The target is a VRR-NUC domain-containing protein from Hymenobacteraceae.

Target sequence: MALAKKHDQLPLDLGQLYAADITGAILAFLTHYGYTVWRQNTTGIYDAAKARWRVNPQSRRGVPDIIGFRNRDGLFIGVEVKAGRDQLRDDQRTFLNELRAAGGLAFVAHDFAQFQQSFELRGLHCQVV

Starting minibinder sequence: SITPEEVIEALKKLAKKKSDSIFDVDSNSKPKEEIRKELKEYEKEFKEIQELVKKYGYEEDEKIKALLELTKKQLKYLREKLNQ

Co-folded model of the target and the binder:
């Protein structure tokens, strides 16, 4: 696995990249481990009558910042990124709990190092599981 | 007698129990006393499995070694979380 072998790309100071862009670092990490993942964006709907933006009623609330699937078996993965003092909203918590209960991979990531530890504590870095 | 495959399955089940405690989004809202009771049970189950691994000489099985190491890391994490 990439963590057991040193490659030239890793010396390119991934630690600095991880500190500056948590979401991007997690995307690169998961892609390296054989996941297809992307940033999930939710576009609002402008309500001209009230002159403000509102949630698209056709979109699911609480979808994580990063979603995708493991390539070998299609297992769904969701990672909510909460940098700094951000807290999980109730809809975010509900989504992640439902995903976990359905058998998917659900994470809350406060920084890259904590995410990597969580990933490894599940054994996902070494094909045991 | 117990086979290496049965030990592997027992270790996978134990790792999943702890994974639910570690990775449950609401795990930070669990009372620490509940987590402490679960940790004691996990440590007891792990010790029993380690004794079986030694009794039947399965220490060198690569999957068993990897699962033992994973379980040790999970238990260390839980102990550290309780001491925060």
């Amino acid at each position: 696995m990439a963590l057991a072998k040193k490659h030239d790309q890793l010396p390119l100071d991934l630690g600095q990249l991880y500190a500056a862009d948590i979401t991007g670092a997690i995307l690169a990490f998961l892609t390296h481990y054989g996941y297809t993942v992307w940033r999930q964006n939710t576009t609002g709907i402008y309500d001209a009558a009230k002159a403000r933006w509102r949630v698209n009623p056709q979109s699911r609330r609480g979808v994580p910042d990063i979603i995708g699937f493991r390539n070998r078996d299609g297992l769904f993965i969701g990672v909510e990124v909460k940098a700094g003092r951000d807290q999980l909203r109730d809809d975010q918590r509900t989504f992640l709990n439902e995903l976990r209960a359905a058998g998917g991979l659900a994470f809350v990531a406060h920084d890259f190092a904590q995410f990597q530890q969580s990933f490894e504590l599940r054994g996902l870095h070494c094909q045991v599981v | 007698s117990i086979t290496p495959e049965e030990v592997i399955e027992a270790l996978k089940k134990l790792a999943k129990k702890k994974s639910d405690s570690i990775f449950d989004v609401d795990s930070n809202s669990k009372p620490k006393e509940e987590i402490r009771k679960e940790l004691k049970e996990y440590e007891k189950e792990f010790k029993e499995i380690q004794e079986l691994v030694k009794k039947y000489g399965y220490e060198e099985d690569e999957k068993i070694k990897a699962l033992l190491e994973l379980t040790k890391k999970q238990l260390k994490y839980l102990r550290e979380k309780l001491n925060q």

All structures and binding outcomes here are computed predictions, and none has been checked by experiment.

## Mutant 1: Tyr77 to Leu

Changing the binder's Tyr77 to Leu is predicted to impair binding severely. From helix 3, the tyrosine lies against the target's Gln117 and Leu121. With leucine, the binder cannot be placed reliably, so there are no new contacts to inspect. Hydrophobicity alone seems insufficient here, and Tyr77 stays.

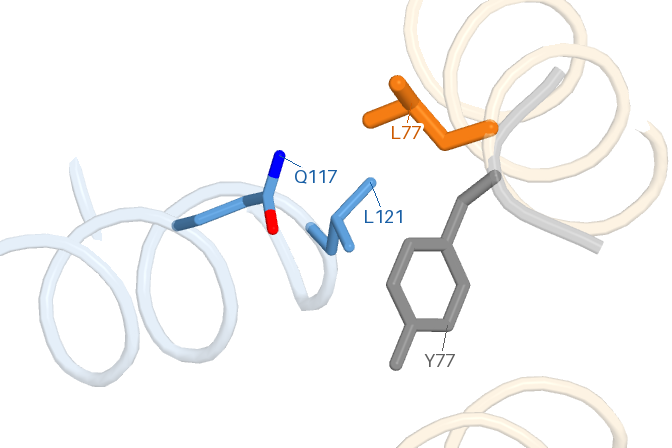
Tyr77 to Leu, with the old side chain in gray, the new one in orange and the target's Gln117 and Leu121 in blue. The close-ups each come from a single predicted structure, whose polar contacts are dashed; a bond that most other predictions lack is treated as absent in the text.

## Mutant 2: Asp26 to Glu

With Asp26 changed to Glu in the binder's helix 1, predicted affinity increases. The aspartate forms a salt bridge with the target's Arg93. In the mutant the binder shifts, and the glutamate makes a hydrogen bond to the target's Ser118 and a backbone hydrogen bond with its His110.

The binder's Phe23 leaves the target's Ser118, Leu121 and Arg122 for Leu96, while the binder's Ser19 and Ile22 settle against Arg122 and Leu121, respectively. One extra methylene may let the acid reach partners that favor this new seating. Glu26 is carried forward.

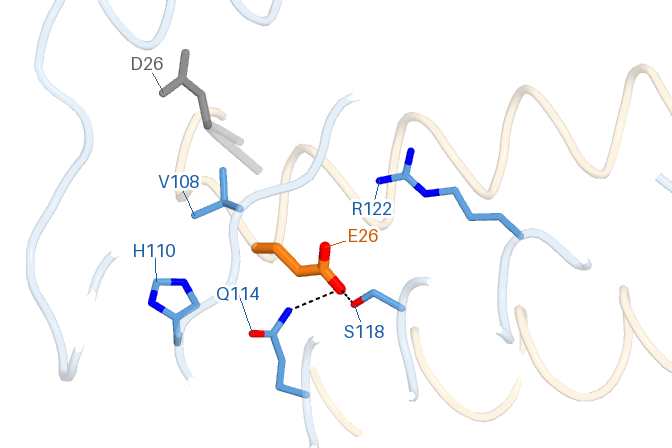
Asp26 to Glu near the target's His110, Ser118 and Arg122, with the old binder laid onto the new pose.

## Mutant 3: Phe23 to Tyr

Phe23 to Tyr, also in helix 1, ranks better than the best design so far. Phenylalanine touches the target's Leu96, Arg100, Ala106 and Phe107, whereas tyrosine keeps only Arg100 and Ala106, so the contacts do not explain the gain. Perhaps a ring with a polar tip suits a site bordered by arginine. Tyr23 joins Glu26 in the design.

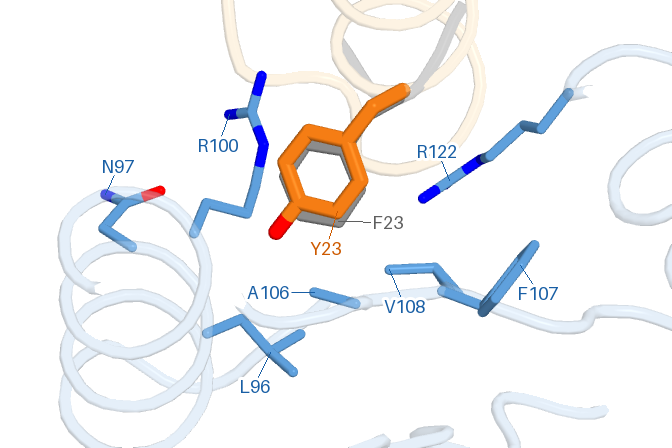
Phe23 to Tyr among the target's Leu96, Arg100, Ala106 and Phe107.

## Mutant 4: Tyr77 to Thr

The Tyr77 to Thr mutant is far inferior by the score. Threonine still meets the target's Leu121 but loses Gln117, and the binder's Asn28 loses its hydrogen bond to the target's Gln87. A short, branched side chain probably cannot replace the broad face of a ring. The change is dropped.

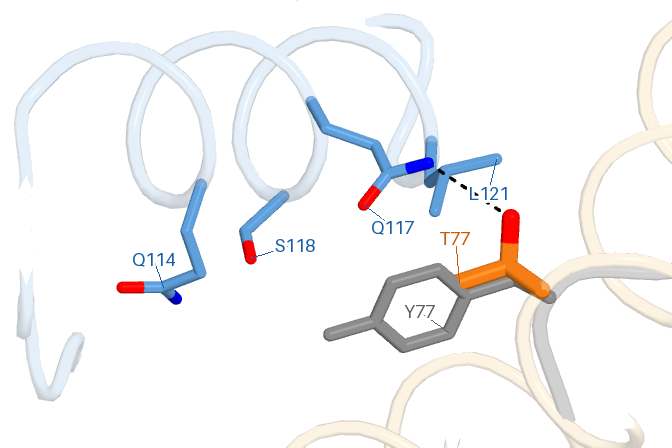
Tyr77 to Thr beside the target's Gln117 and Leu121.

## Mutant 5: Leu70 to Lys

Changing Leu70 to Lys in helix 3 is expected to hurt binding. Leucine rests on the target's Leu121 and Gly123, where a helix gives way to a loop, while lysine lies against Arg122 instead. The binder's Ile22 and Leu67 also lose touch with the target's Leu121 and Val128, respectively. Lost nonpolar packing and a positive charge beside an arginine are both plausible costs. Leu70 stays.

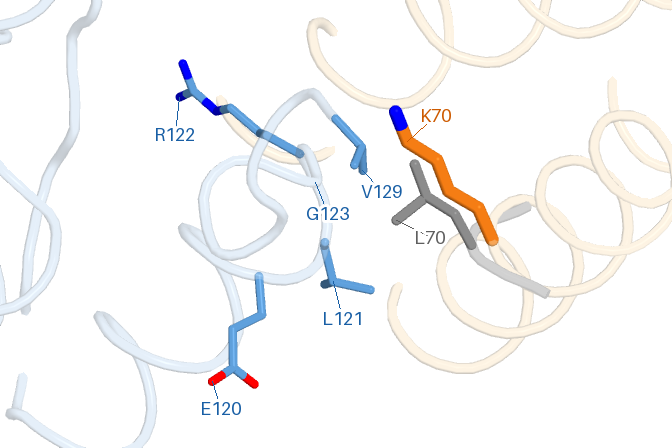
Leu70 to Lys by the target's Leu121, Arg122 and Gly123.

## Mutant 6: Leu70 to Met

Leu70 to Met ranks worse than the best design so far. Where leucine sits against the target's Leu121 and Gly123, methionine only grazes those two and Arg122. Since methionine is also nonpolar, the site appears to depend on leucine's compact, branched shape, and leucine is retained.

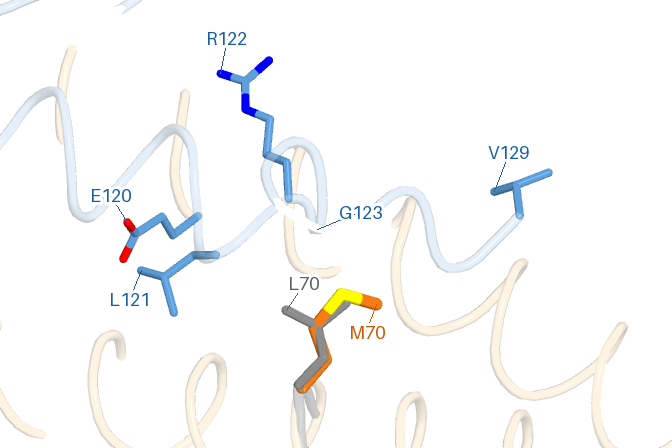
Leu70 to Met with the target's Leu121, Arg122 and Gly123.

## Mutant 7: Leu67 to Phe

Predicted affinity is essentially unchanged when Leu67 becomes Phe. This helix 3 leucine contacts the target's Val128, and the ring keeps that contact while extending to Val129. These valines end the target sequence and may be too exposed or mobile for extra packing to count. The design keeps Leu67.

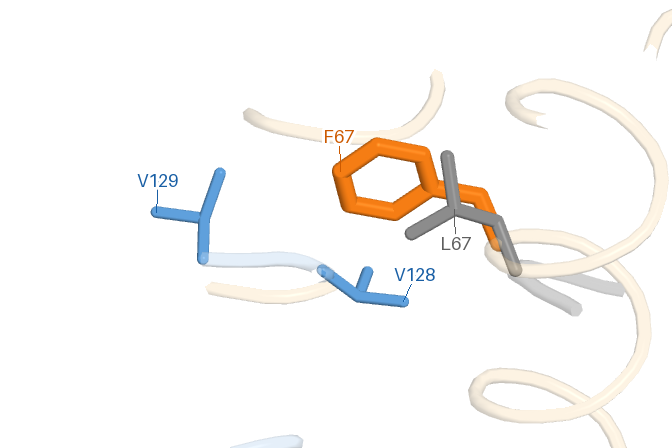
Leu67 to Phe next to the target's Val128 and Val129.

## Mutant 8: Tyr23 to Leu

Tyr23 to Leu is predicted to impair binding. Leucine preserves the contacts with the target's Arg100 and Ala106 and adds Phe107. However, the binder's Asp20 trades its salt bridge to that arginine for packing and a backbone hydrogen bond. In the binder's loop, Asn28 lets go of the target's Gln87, while Ser29 comes against the target's Arg93. The tyrosine ring may hold helix 1 in a position that better serves these polar neighbors, and it stays.

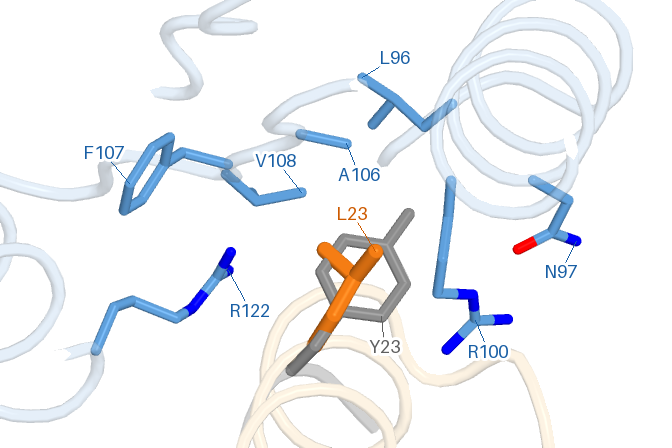
Tyr23 to Leu near the target's Arg100, Ala106 and Phe107.

## Mutant 9: Leu70 to Tyr

On changing Leu70 to Tyr, predicted affinity decreases. Tyrosine covers the target's Leu121 and Gly123 as leucine does, hydrogen bonds to the backbone of both, and lies against Arg122. These contacts offer no obvious reason for the loss. The larger ring may fit less comfortably, or its hydrogen bonds may not repay the cost of stripping water from the hydroxyl. Leu70 is kept.

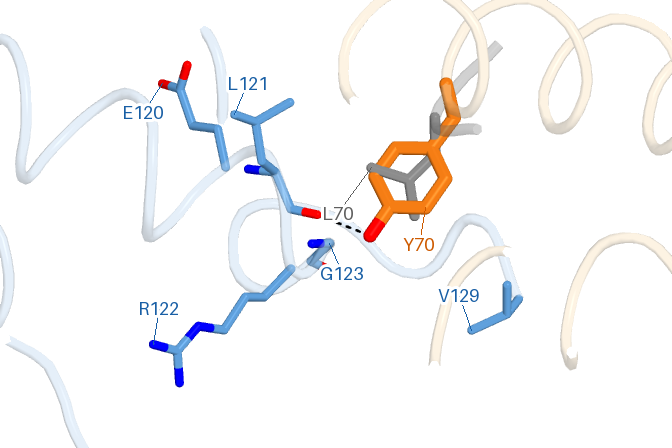
Leu70 to Tyr alongside the target's Leu121, Arg122 and Gly123.

## Mutant 10: Tyr23 to Ile

Tyr23 to Ile ranks far worse than the best design so far. Tyrosine rests on the target's Arg100 and Ala106, but the mutant yields no trustworthy bound arrangement. Isoleucine lacks the ring and, unlike leucine, branches right beside the backbone, which could explain why it fares worse still. It is set aside.

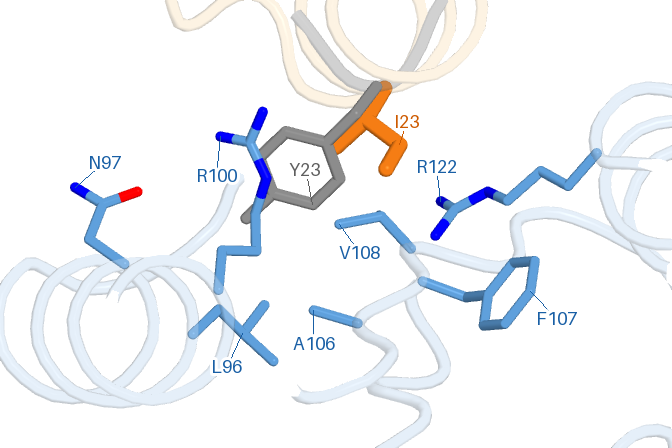
Tyr23 to Ile near the target's Arg100 and Ala106, with the mutant laid onto the earlier design's pose.

## Mutant 11: Asn28 to Thr and Tyr77 to Arg

Together, Asn28 to Thr and Tyr77 to Arg are expected to hurt binding badly. In the binder's loop, asparagine's hydrogen bond to the target's Gln87 gives way to a glancing contact between threonine and the target's Arg93. On helix 3, arginine keeps tyrosine's contacts with the target's Gln117 and Leu121 and adds a hydrogen bond to Gln117. The lost loop bond, the lost ring or both could be responsible, and neither change is kept.

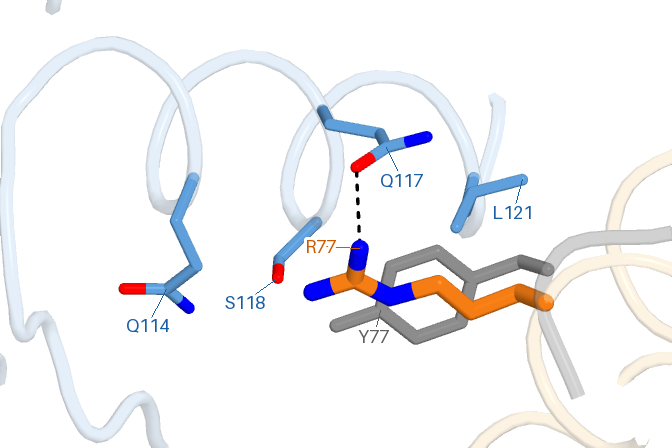
Tyr77 to Arg beside the target's Gln117 and Leu121.

## Mutant 12: Asp20 to Lys and Tyr23 to Phe

With Asp20 changed to Lys and Tyr23 to Phe, predicted affinity decreases sharply. Lysine still touches the target's Arg100, but aspartate's salt bridge becomes a meeting of like charges. Phenylalanine keeps the target's Arg100 and Ala106 and adds Leu96, while the binder's Asn28 loses its bond to the target's Gln87. Phenylalanine already ranks below tyrosine on its own, and the charge reversal probably adds to that, though it is not tested alone. Both changes are dropped.

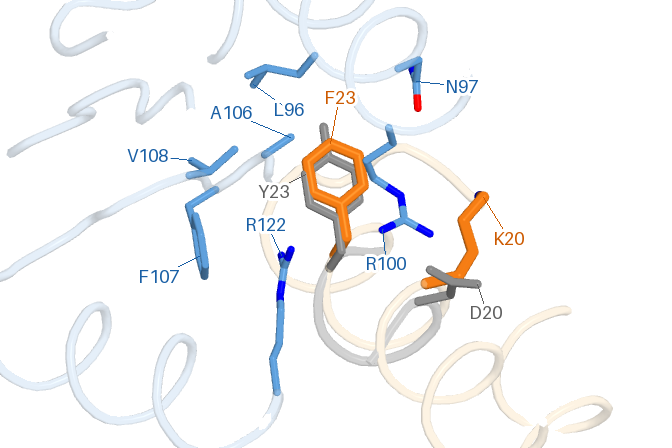
Tyr23 to Phe and Asp20 to Lys around the target's Leu96, Arg100 and Ala106.

## Mutant 13: Val25 to Ile and Tyr42 to His

The mutant combining Val25 to Ile and Tyr42 to His is superior by the score. Neither position, in helix 1 and helix 2 respectively, touches the target consistently before or after, so contacts cannot account for the gain. An effect on the binder's own packing is possible, but it cannot be assigned to either change. Both are carried forward.

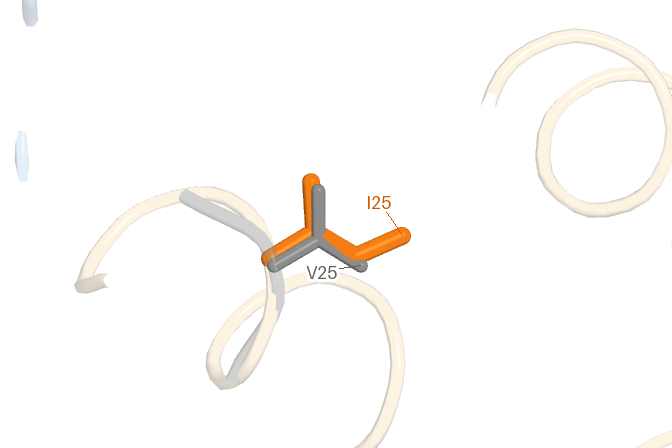
Val25 to Ile, with no target residue close enough to be drawn.

## Mutant 14: Asp20 to Trp and Gln74 to Val

Pairing Asp20 to Trp with Gln74 to Val is predicted to impair binding greatly. Tryptophan leans on the target's Arg100 but cannot form aspartate's salt bridge. On helix 3, valine still touches the target's Leu121 but lacks glutamine's hydrogen bond to its backbone.

The binder's Asp24 picks up a salt bridge to the target's Arg100, and the binder's Tyr23 gains packing with the target's Leu96 and a hydrogen bond to Asn97. These apparently fail to make up for the lost polar interactions, whose separate costs are unknown. Asp20 and Gln74 stay.

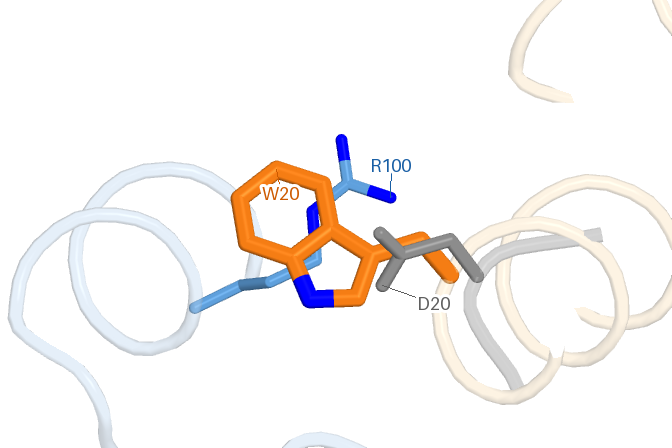
Asp20 to Trp next to the target's Arg100.

## Mutant 15: Tyr77 to His

Tyr77 to His ranks about level with the best design so far. Histidine keeps the target's Leu121 and gives up Gln117, just as threonine does with a much poorer result. That suggests a flat aromatic ring against Leu121 matters more than reaching Gln117. With nothing gained, Tyr77 remains.

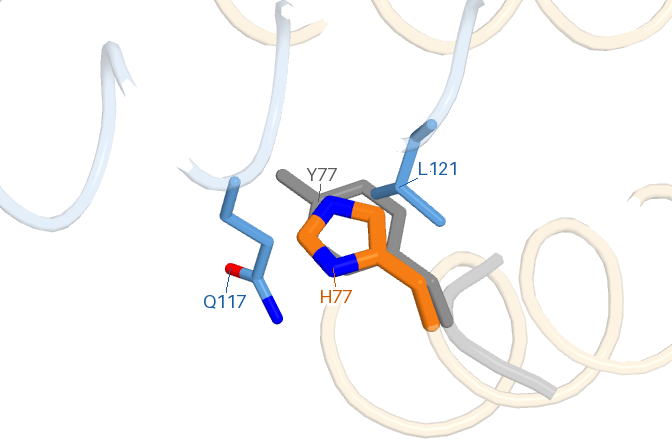
Tyr77 to His with the target's Gln117 and Leu121.

## Mutant 16: Tyr23 to Trp and Gln74 to Tyr

Changing Tyr23 to Trp and Gln74 to Tyr gives a mutant that is far inferior by the score. Tryptophan spreads beyond the target's Arg100 and Ala106 to Leu96, Phe107 and Val108, and hydrogen bonds to Asn97. The new Tyr74 only brushes the target's Leu121, losing glutamine's bond to that backbone, and the binder's Ser19 parts from the target's Arg122. The added bulk may unseat the binder, although the two changes cannot be judged separately. Neither is kept.

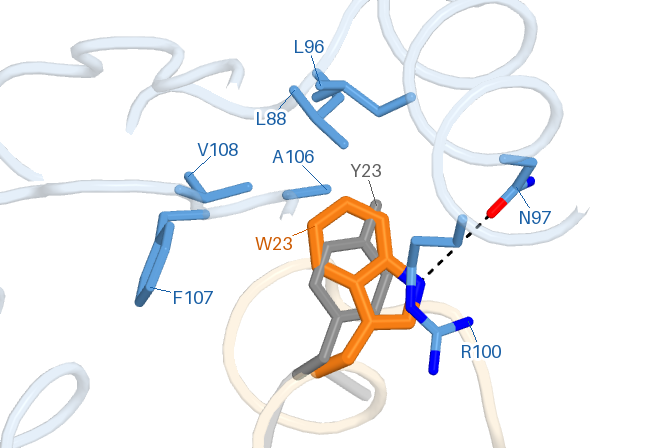
Tyr23 to Trp among the target's Leu96, Asn97, Arg100, Ala106, Phe107 and Val108.

## The final design and what the target wants

The best design overall is mutant 13, which carries Phe23 to Tyr, Val25 to Ile, Asp26 to Glu and Tyr42 to His. It ranks far better than the start, and its interface is predicted with confidence.

Final sequence: SITPEEVIEALKKLAKKKSDSIYDIESNSKPKEEIRKELKEHEKEFKEIQELVKKYGYEEDEKIKALLELTKKQLKYLREKLNQ

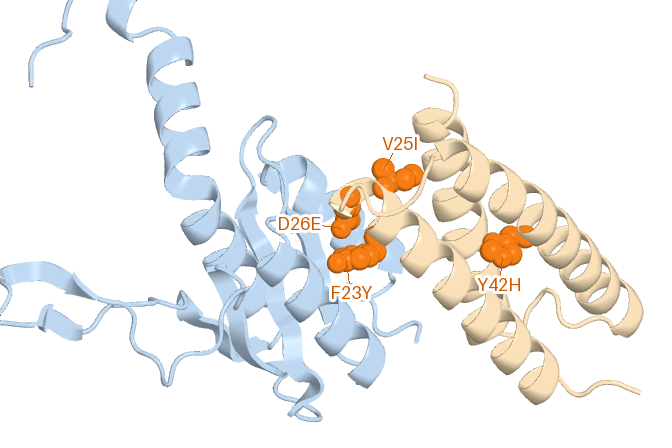
The final complex, with the target in pale blue, the binder in pale orange and the side chains that differ from the start as orange spheres.

On the binder's helix 1, the predictions favor a tyrosine flanked by acids. Tyr23 lies on the target's Arg100 and Ala106, and Asp20 forms a salt bridge with the same arginine. The binder's Glu26, preferred over the shorter aspartate, pairs with the target's Arg122 and hydrogen bonds with Ser118, His110 and the Val108 backbone. In the binder's following loop, small polar residues supply hydrogen bonds, Ser27 and Ser29 to the target's Arg93 and Asn28 to its Gln87.

On helix 3, they favor a close fit around the target's Leu121: leucine at binder position 70, a ring such as tyrosine or histidine at 77, and glutamine at 74 to bond to the target's backbone. Leucine and phenylalanine serve about equally at 67, against the target's Val128. The case for the binder's Asp20, Asn28 and Gln74 is less certain, because each is changed only alongside another residue.

The predictions argue against replacing the rings at binder positions 23 and 77 with nonaromatic side chains, against lysine, methionine or tyrosine at 70, and probably against a positive charge facing the target's Arg100. Extra contacts from a bigger side chain are no guarantee of higher predicted affinity.